The target is the tRNA threonylcarbamoyladenosine biosynthesis protein TsaE from Opitutae.

Target sequence: MNVLLEELATGIYANSVEETTSLAEQLAPLLPEDIALCLQGPVGSGKTSFTSALAKALGVQQLVTSPSYNLLSIHKTQKRTILHLDAYRLDKQTDGNALSLDDLMESPWLLVVEWPENIPNLLPPQQWWIRFKISGINKRIIGLEIPENSNEI

Starting nanobody, numbered sequentially along the chain: QVQLVESGGGSVQAGGSLRLSCAASGYTYIIDNMAWFRQAPGKGDERVAVINVKGGYTNYADSVKGRFTISQDNAKNTVYLQMNSLKPEDTALYYCASERWDRSGEFHENWGQGTQVTVSS

Here is the predicted structure of the unmutated complex.
Amino acid sequence: MNVLLEELATGIYANSVEETTSLAEQLAPLLPEDIALCLQGPVGSGKTSFTSALAKALGVQQLVTSPSYNLLSIHKTQKRTILHLDAYRLDKQTDGNALSLDDLMESPWLLVVEWPENIPNLLPPQQWWIRFKISGINKRIIGLEIPENSNEI
Amino acid sequence: QVQLVESGGGSVQAGGSLRLSCAASGYTYIIDNMAWFRQAPGKGDERVAVINVKGGYTNYADSVKGRFTISQDNAKNTVYLQMNSLKPEDTALYYCASERWDRSGEFHENWGQGTQVTVSS
Repeated sequence: MNVLLEELATGIYANSVEETTSLAEQLAPLLPEDIALCLQGPVGSGKTSFTSALAKALGVQQLVTSPSYNLLSIHKTQKRTILHLDAYRLDKQTDGNALSLDDLMESPWLLVVEWPENIPNLLPPQQWWIRFKISGINKRIIGLEIPENSNEI
Repeated sequence: QVQLVESGGGSVQAGGSLRLSCAASGYTYIIDNMAWFRQAPGKGDERVAVINVKGGYTNYADSVKGRFTISQDNAKNTVYLQMNSLKPEDTALYYCASERWDRSGEFHENWGQGTQVTVSS
């Protein structure tokens, strides 16, 4: 497994926003096609900053912000379509079926999901989970989990 | 219920070696990582070494990289810290911790009581 993925599996202590966004930049070239990248953590943990840095590294040229009103933002690049979903206000029953993500996911794609725990039944089967803990001012613990039924490393 | 018991601390001259052990018991759930932390007088805690229990992947603080080695013996539920080329700056209370992300995404830590390491010049 790649050295960065091994380090993330042990949990990385990031001491600044810059260290958190640098992890996103380094992770970008390692992401398989057609996966959900699930970002789990409390408000203010750095998920949106991580997503913005990741998207920029993947070739998105527009400013990436949380898609608060529309739930979903779509960013097309030369290599893949990036879908950014914020599930903060969703739950398993009320909002899940309205998304119709299958219609939007033409390979190759990357689905970046904030608050993925709110929509577990709507996520694609290939999932990478990044978890954020706030450990202090500008300090984070960031861990990666790749479920065993995933075919990507 | 989770209990972590450290051993192997003591006094040693600079340049010497020590091996710490951490015996773990009482788990009813899967642990993600086992780690060694140290607390020096008047300083905050530092995670000096960590091992991912399932994958065996390791990571180290820059201050100890190349001198300390973390390892595990899953048959004994024990984690070790081999400390070589010890420096007076390594003097600290060393303690082990278990780390787990639960299914709700919360991060849990359990701590041992620690074992003192003293390195004299």

All structures and effects here are computed, not measured, and come from comparing modelled interfaces.

The first candidate, N52D/F107Y, is predicted to bind far worse than the starting design. Originally, N52 in the binder's CDR2 hydrogen-bonds to the backbone of target A9, while F107 in CDR3 rests against target K133 and I141. The variant has no reliable placement, so neither the new charge nor the new hydroxyl can be singled out.

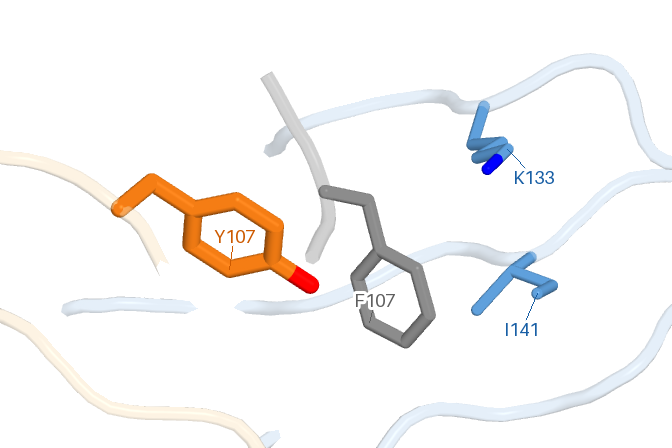
F107Y overlaid on the earlier pose near K133 and I141, with the old side chain gray, the new one orange and target residues blue. The close-ups each come from a single predicted structure, whose polar contacts are dashed; the discussion ignores those that don't recur across predictions.

For N33D/N52S, the predicted effect is strongly negative. Binder N33, in CDR1, touches target T10 and hydrogen-bonds to its backbone, next to N52's bond with A9. Aspartate lacks the amide donor and serine is shorter, which may disturb this grip on the target helix, but no dependable pose emerges.

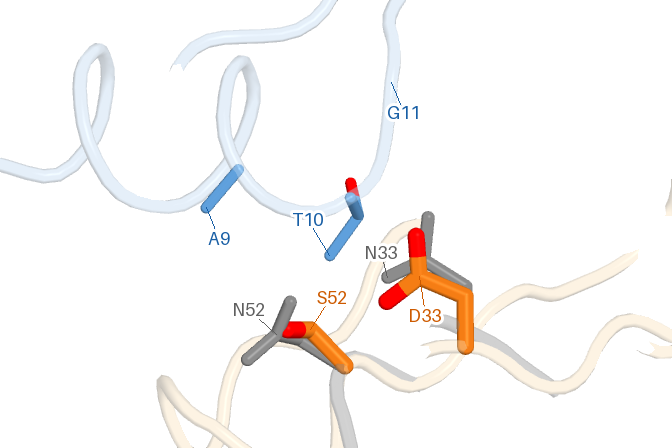
N33D/N52S overlaid on the earlier pose beside target A9, T10 and G11.

Y57R/G105N/F107Y is much less likely to bind, by the model. Y57 in CDR2 normally lies against target M1 and E6, and G105 in CDR3 only grazes target Q40 and R131. With F107 also altered and the complex unresolved, the cause is open.

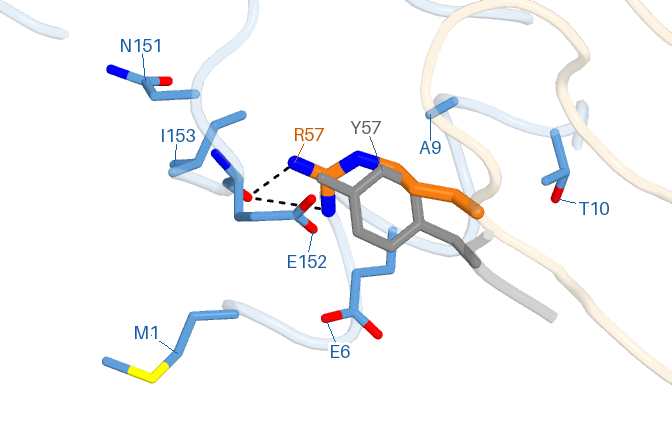
Y57R with target M1, E6, A9, T10 and N151 to I153.

Y57P/N59P is predicted to destabilize the complex severely. It removes the ring beside target M1 and E6, along with a CDR2 asparagine that brushes target E7 and T10. The model cannot place this variant with confidence, perhaps because prolines restrict the backbone and lack its NH donor.

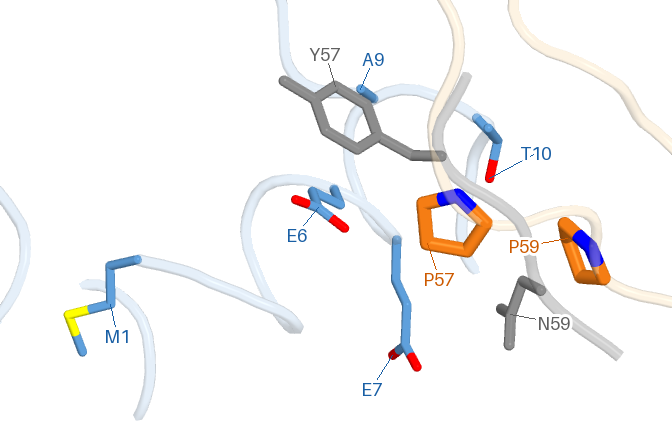
Y57P/N59P with target M1, E6, E7, A9 and T10.

The single replacement W101M is predicted to be very harmful. This CDR3 tryptophan spreads across target R131, F132, K133, I141 and G143, and with methionine no trustworthy pose remains. Hydrophobicity alone seems insufficient: the strand surface probably needs a broad, rigid ring.

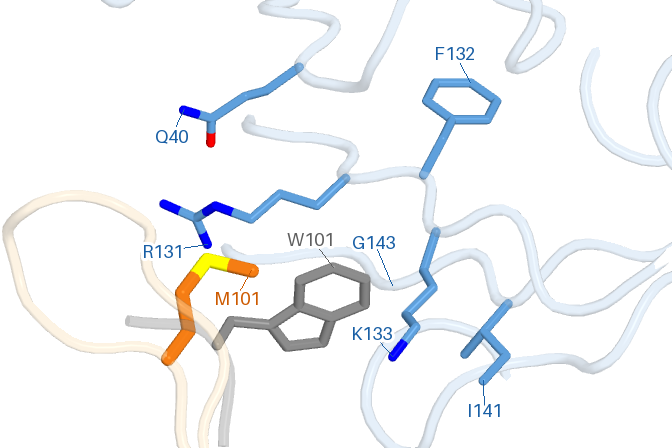
W101M overlaid on the earlier pose, with target Q40, R131 to K133, I141 and G143.

With N52S/S104G/F107L, predicted binding is far worse. The replacements affect N52's bond to target A9, the backbone hydrogen bond between S104 in CDR3 and target Q40, and F107's contact with K133 and I141. Each side chain shrinks, which might leave gaps, although the new contacts cannot be established.

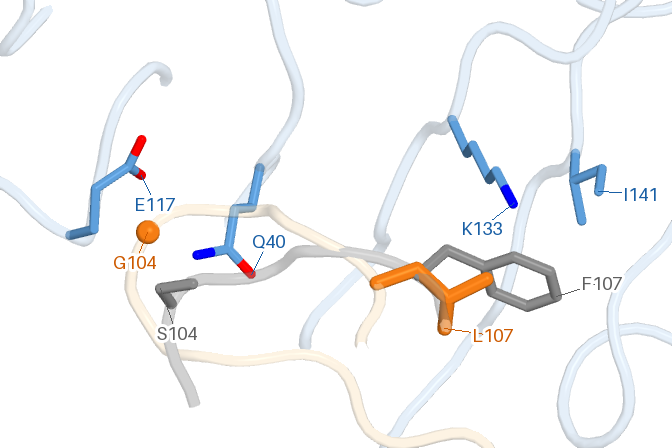
S104G/F107L with target Q40, E117, K133 and I141.

Y57I/F107S has a large negative predicted effect and yields no settled complex. It takes away aromatic rings from separate patches, one at target M1 and E6, the other at K133 and I141. Either loss could be responsible.

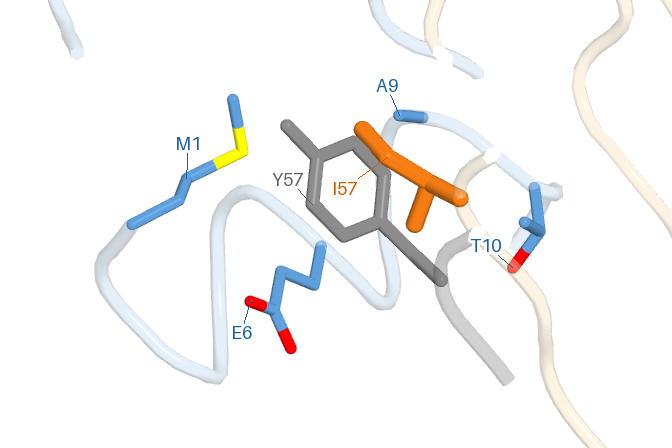
Y57I with target M1, E6, A9 and T10.

N52F alone makes the nanobody much less likely to bind, by the model. Phenylalanine cannot make asparagine's side-chain hydrogen bond to the backbone of target A9, and its bulk may crowd the helix. No credible pose is found. The starting design is still the current lead.

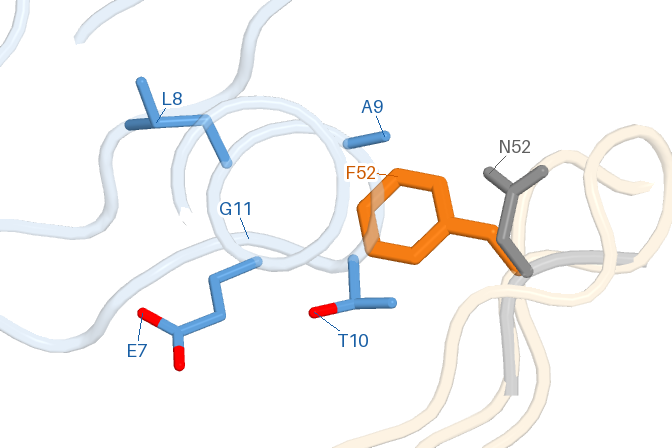
N52F overlaid on the earlier pose beside target E7 to G11.

G55K is predicted to stabilize the complex. The CDR2 glycine had no steady contact, whereas lysine forms a salt bridge with E148 in a target loop, a plausible source of the gain. Binder K54 stops resting against E148, and Y57 gains contact with target A9. This candidate becomes the current lead.

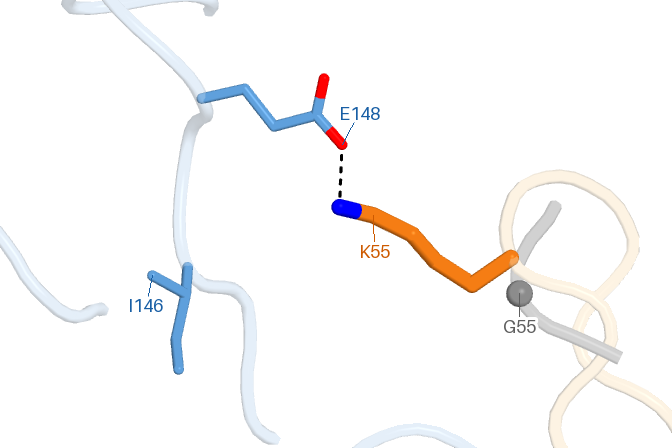
G55K with target I146 and E148.

Added to that lead, the CDR3 pair E106I/E109D is predicted to be helpful. Position 106 has no steady target contact before or after, and the shorter D109 loses the hydrogen bond that E109 made to target Y13. The contacts do not explain the improvement. The current lead now carries G55K/E106I/E109D.

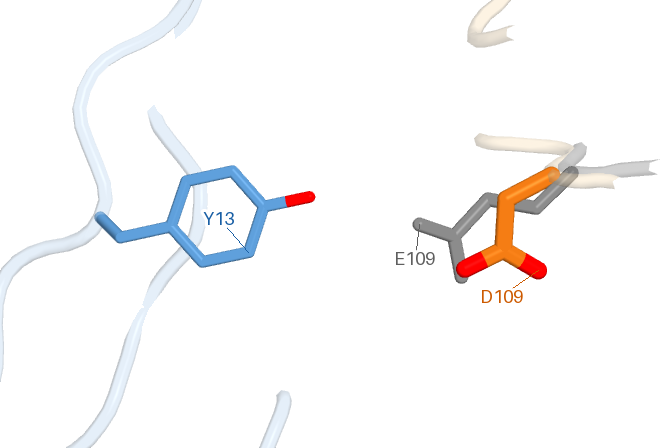
E109D with target Y13.

N33F/T58V/S104A is predicted to bind far worse than the current lead. N33 was bonded to the backbone of target T10, T58 in CDR2 skimmed that same residue, and S104's backbone was bonded to target Q40. All become nonpolar, but without a reliable pose the damage cannot be assigned.

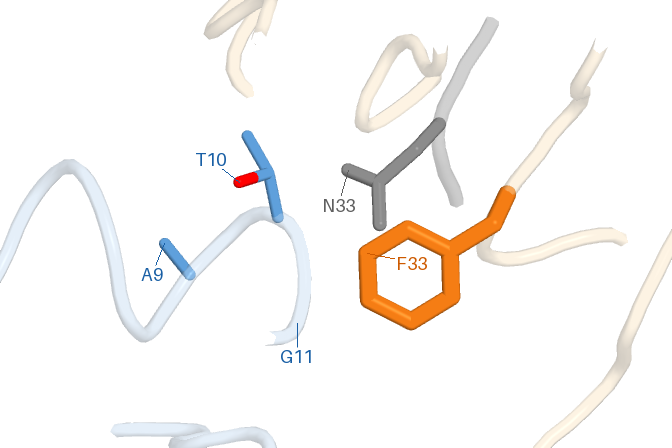
N33F with target A9, T10 and G11.

The predicted effect of Y57N/S104E is sharply negative. A small amide replaces the ring covering target M1, E6 and A9, and a negative charge arrives at the position bonded to Q40. Lost ring coverage may contribute, though the variant's placement is too uncertain to tell.

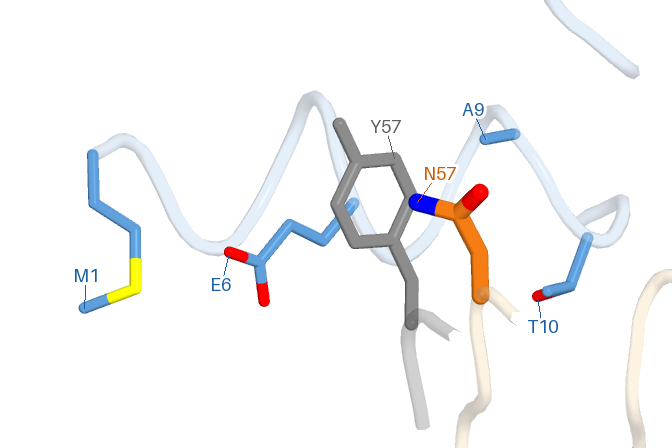
Y57N with target M1, E6, A9 and T10.

N59F/F107H is predicted to destabilize the complex greatly. F59 keeps asparagine's contact with target E7 and adds T10, but H107 holds neither K133 nor I141. The pose shifts: binder W101 leaves target F132 and gains A9 and T10, binder F37 and E99 lose target Y13, and binder D32 nears the like-charged target E145. The more polar ring at 107 may be a poor substitute, although the replacements are not separated.

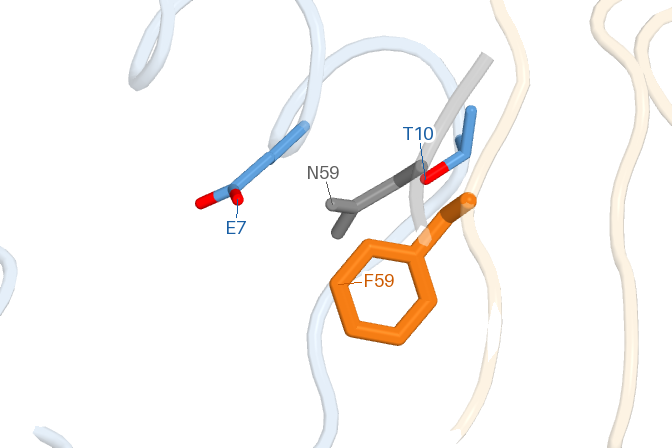
N59F with target E7 and T10.

V50A/Y57L, both in CDR2, is predicted to be harmful. V50 sat against target T10, which alanine hardly reaches, and L57 keeps E6 but gives up M1 and A9. Binder K55 gains a hydrogen bond to the backbone of target I146, and N59 meets T10, but these apparently do not repay the thinner coverage of the helix.

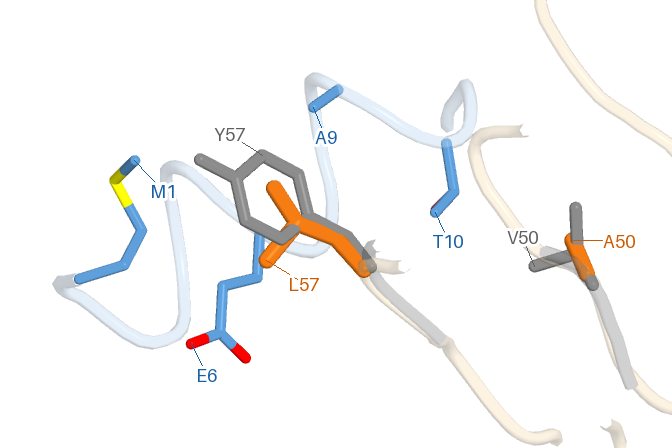
V50A/Y57L with target M1, E6, A9 and T10.

N33K/S104V/H108Y is predicted to bind better than the current lead. K33 still touches target T10 but loses the backbone hydrogen bond. V104 trades the bond to target Q40 for contact with P120, a suitable nonpolar partner, while position 108 in CDR3 has no steady contact before or after. The pose shifts, bringing binder N52 against target A9 and moving W101 off R131. As with N59F/F107H, F37 and E99 lose Y13 and D32 approaches E145, so those changes alone are unlikely to explain that candidate's drop. No single replacement can be credited, and all are kept.

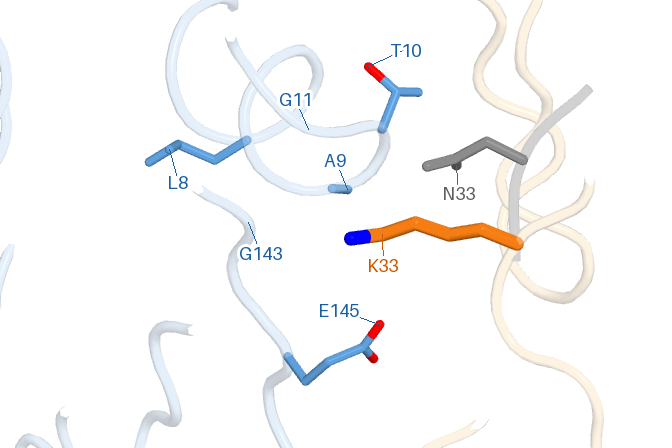
N33K with target L8 to G11, G143 and E145.

The best design overall is therefore N33K/G55K/S104V/E106I/H108Y/E109D, which has a confidently modelled interface and is predicted to bind far better than the start.

Final sequence: QVQLVESGGGSVQAGGSLRLSCAASGYTYIIDKMAWFRQAPGKGDERVAVINVKKGYTNYADSVKGRFTISQDNAKNTVYLQMNSLKPEDTALYYCASERWDRVGIFYDNWGQGTQVTVSS

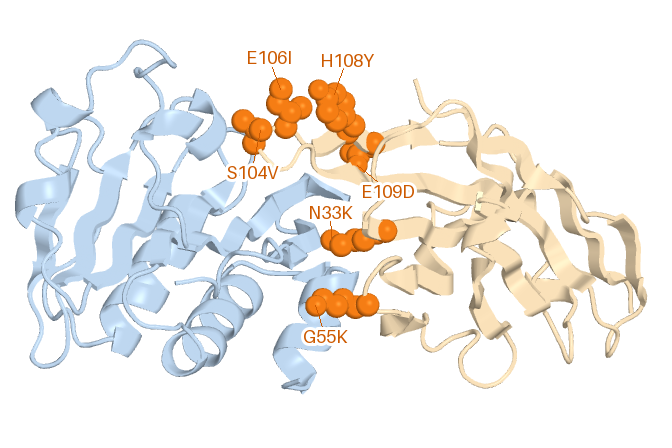
The final complex, with the target pale blue, the binder pale orange and side chains that differ from the start as orange spheres.

The predictions favor a binder that covers both the target's N-terminal helix and its strand surface. At the helix, they favor a small amide at binder position 52 to bond with the A9 backbone, valine at 50 against T10, and tyrosine at 57 over M1, E6 and A9. Framework R47, never varied, bonds to the backbone of target T10 and G11 and touches Y13. Position 33 accepts lysine against T10 in the final combination.

On the strands, the model favors large aromatics: binder W101 ends up against target W129, E145 and P147, and F107 against Q40, R131 and E145. Acidic binder residues suit the basic patch there, with E99 pairing with R131 and K133, and D109 with R131. Valine at 104 meets target P120. Positive charge in CDR2 suits target E148: G55K is predicted to help on its own, although K54 holds that salt bridge in the final pose.

The predictions argue most directly against methionine at 101 and phenylalanine at 52. Every candidate replacing Y57 or F107 also fares worse, though always with other replacements present, so the cautious choice is to keep both rings.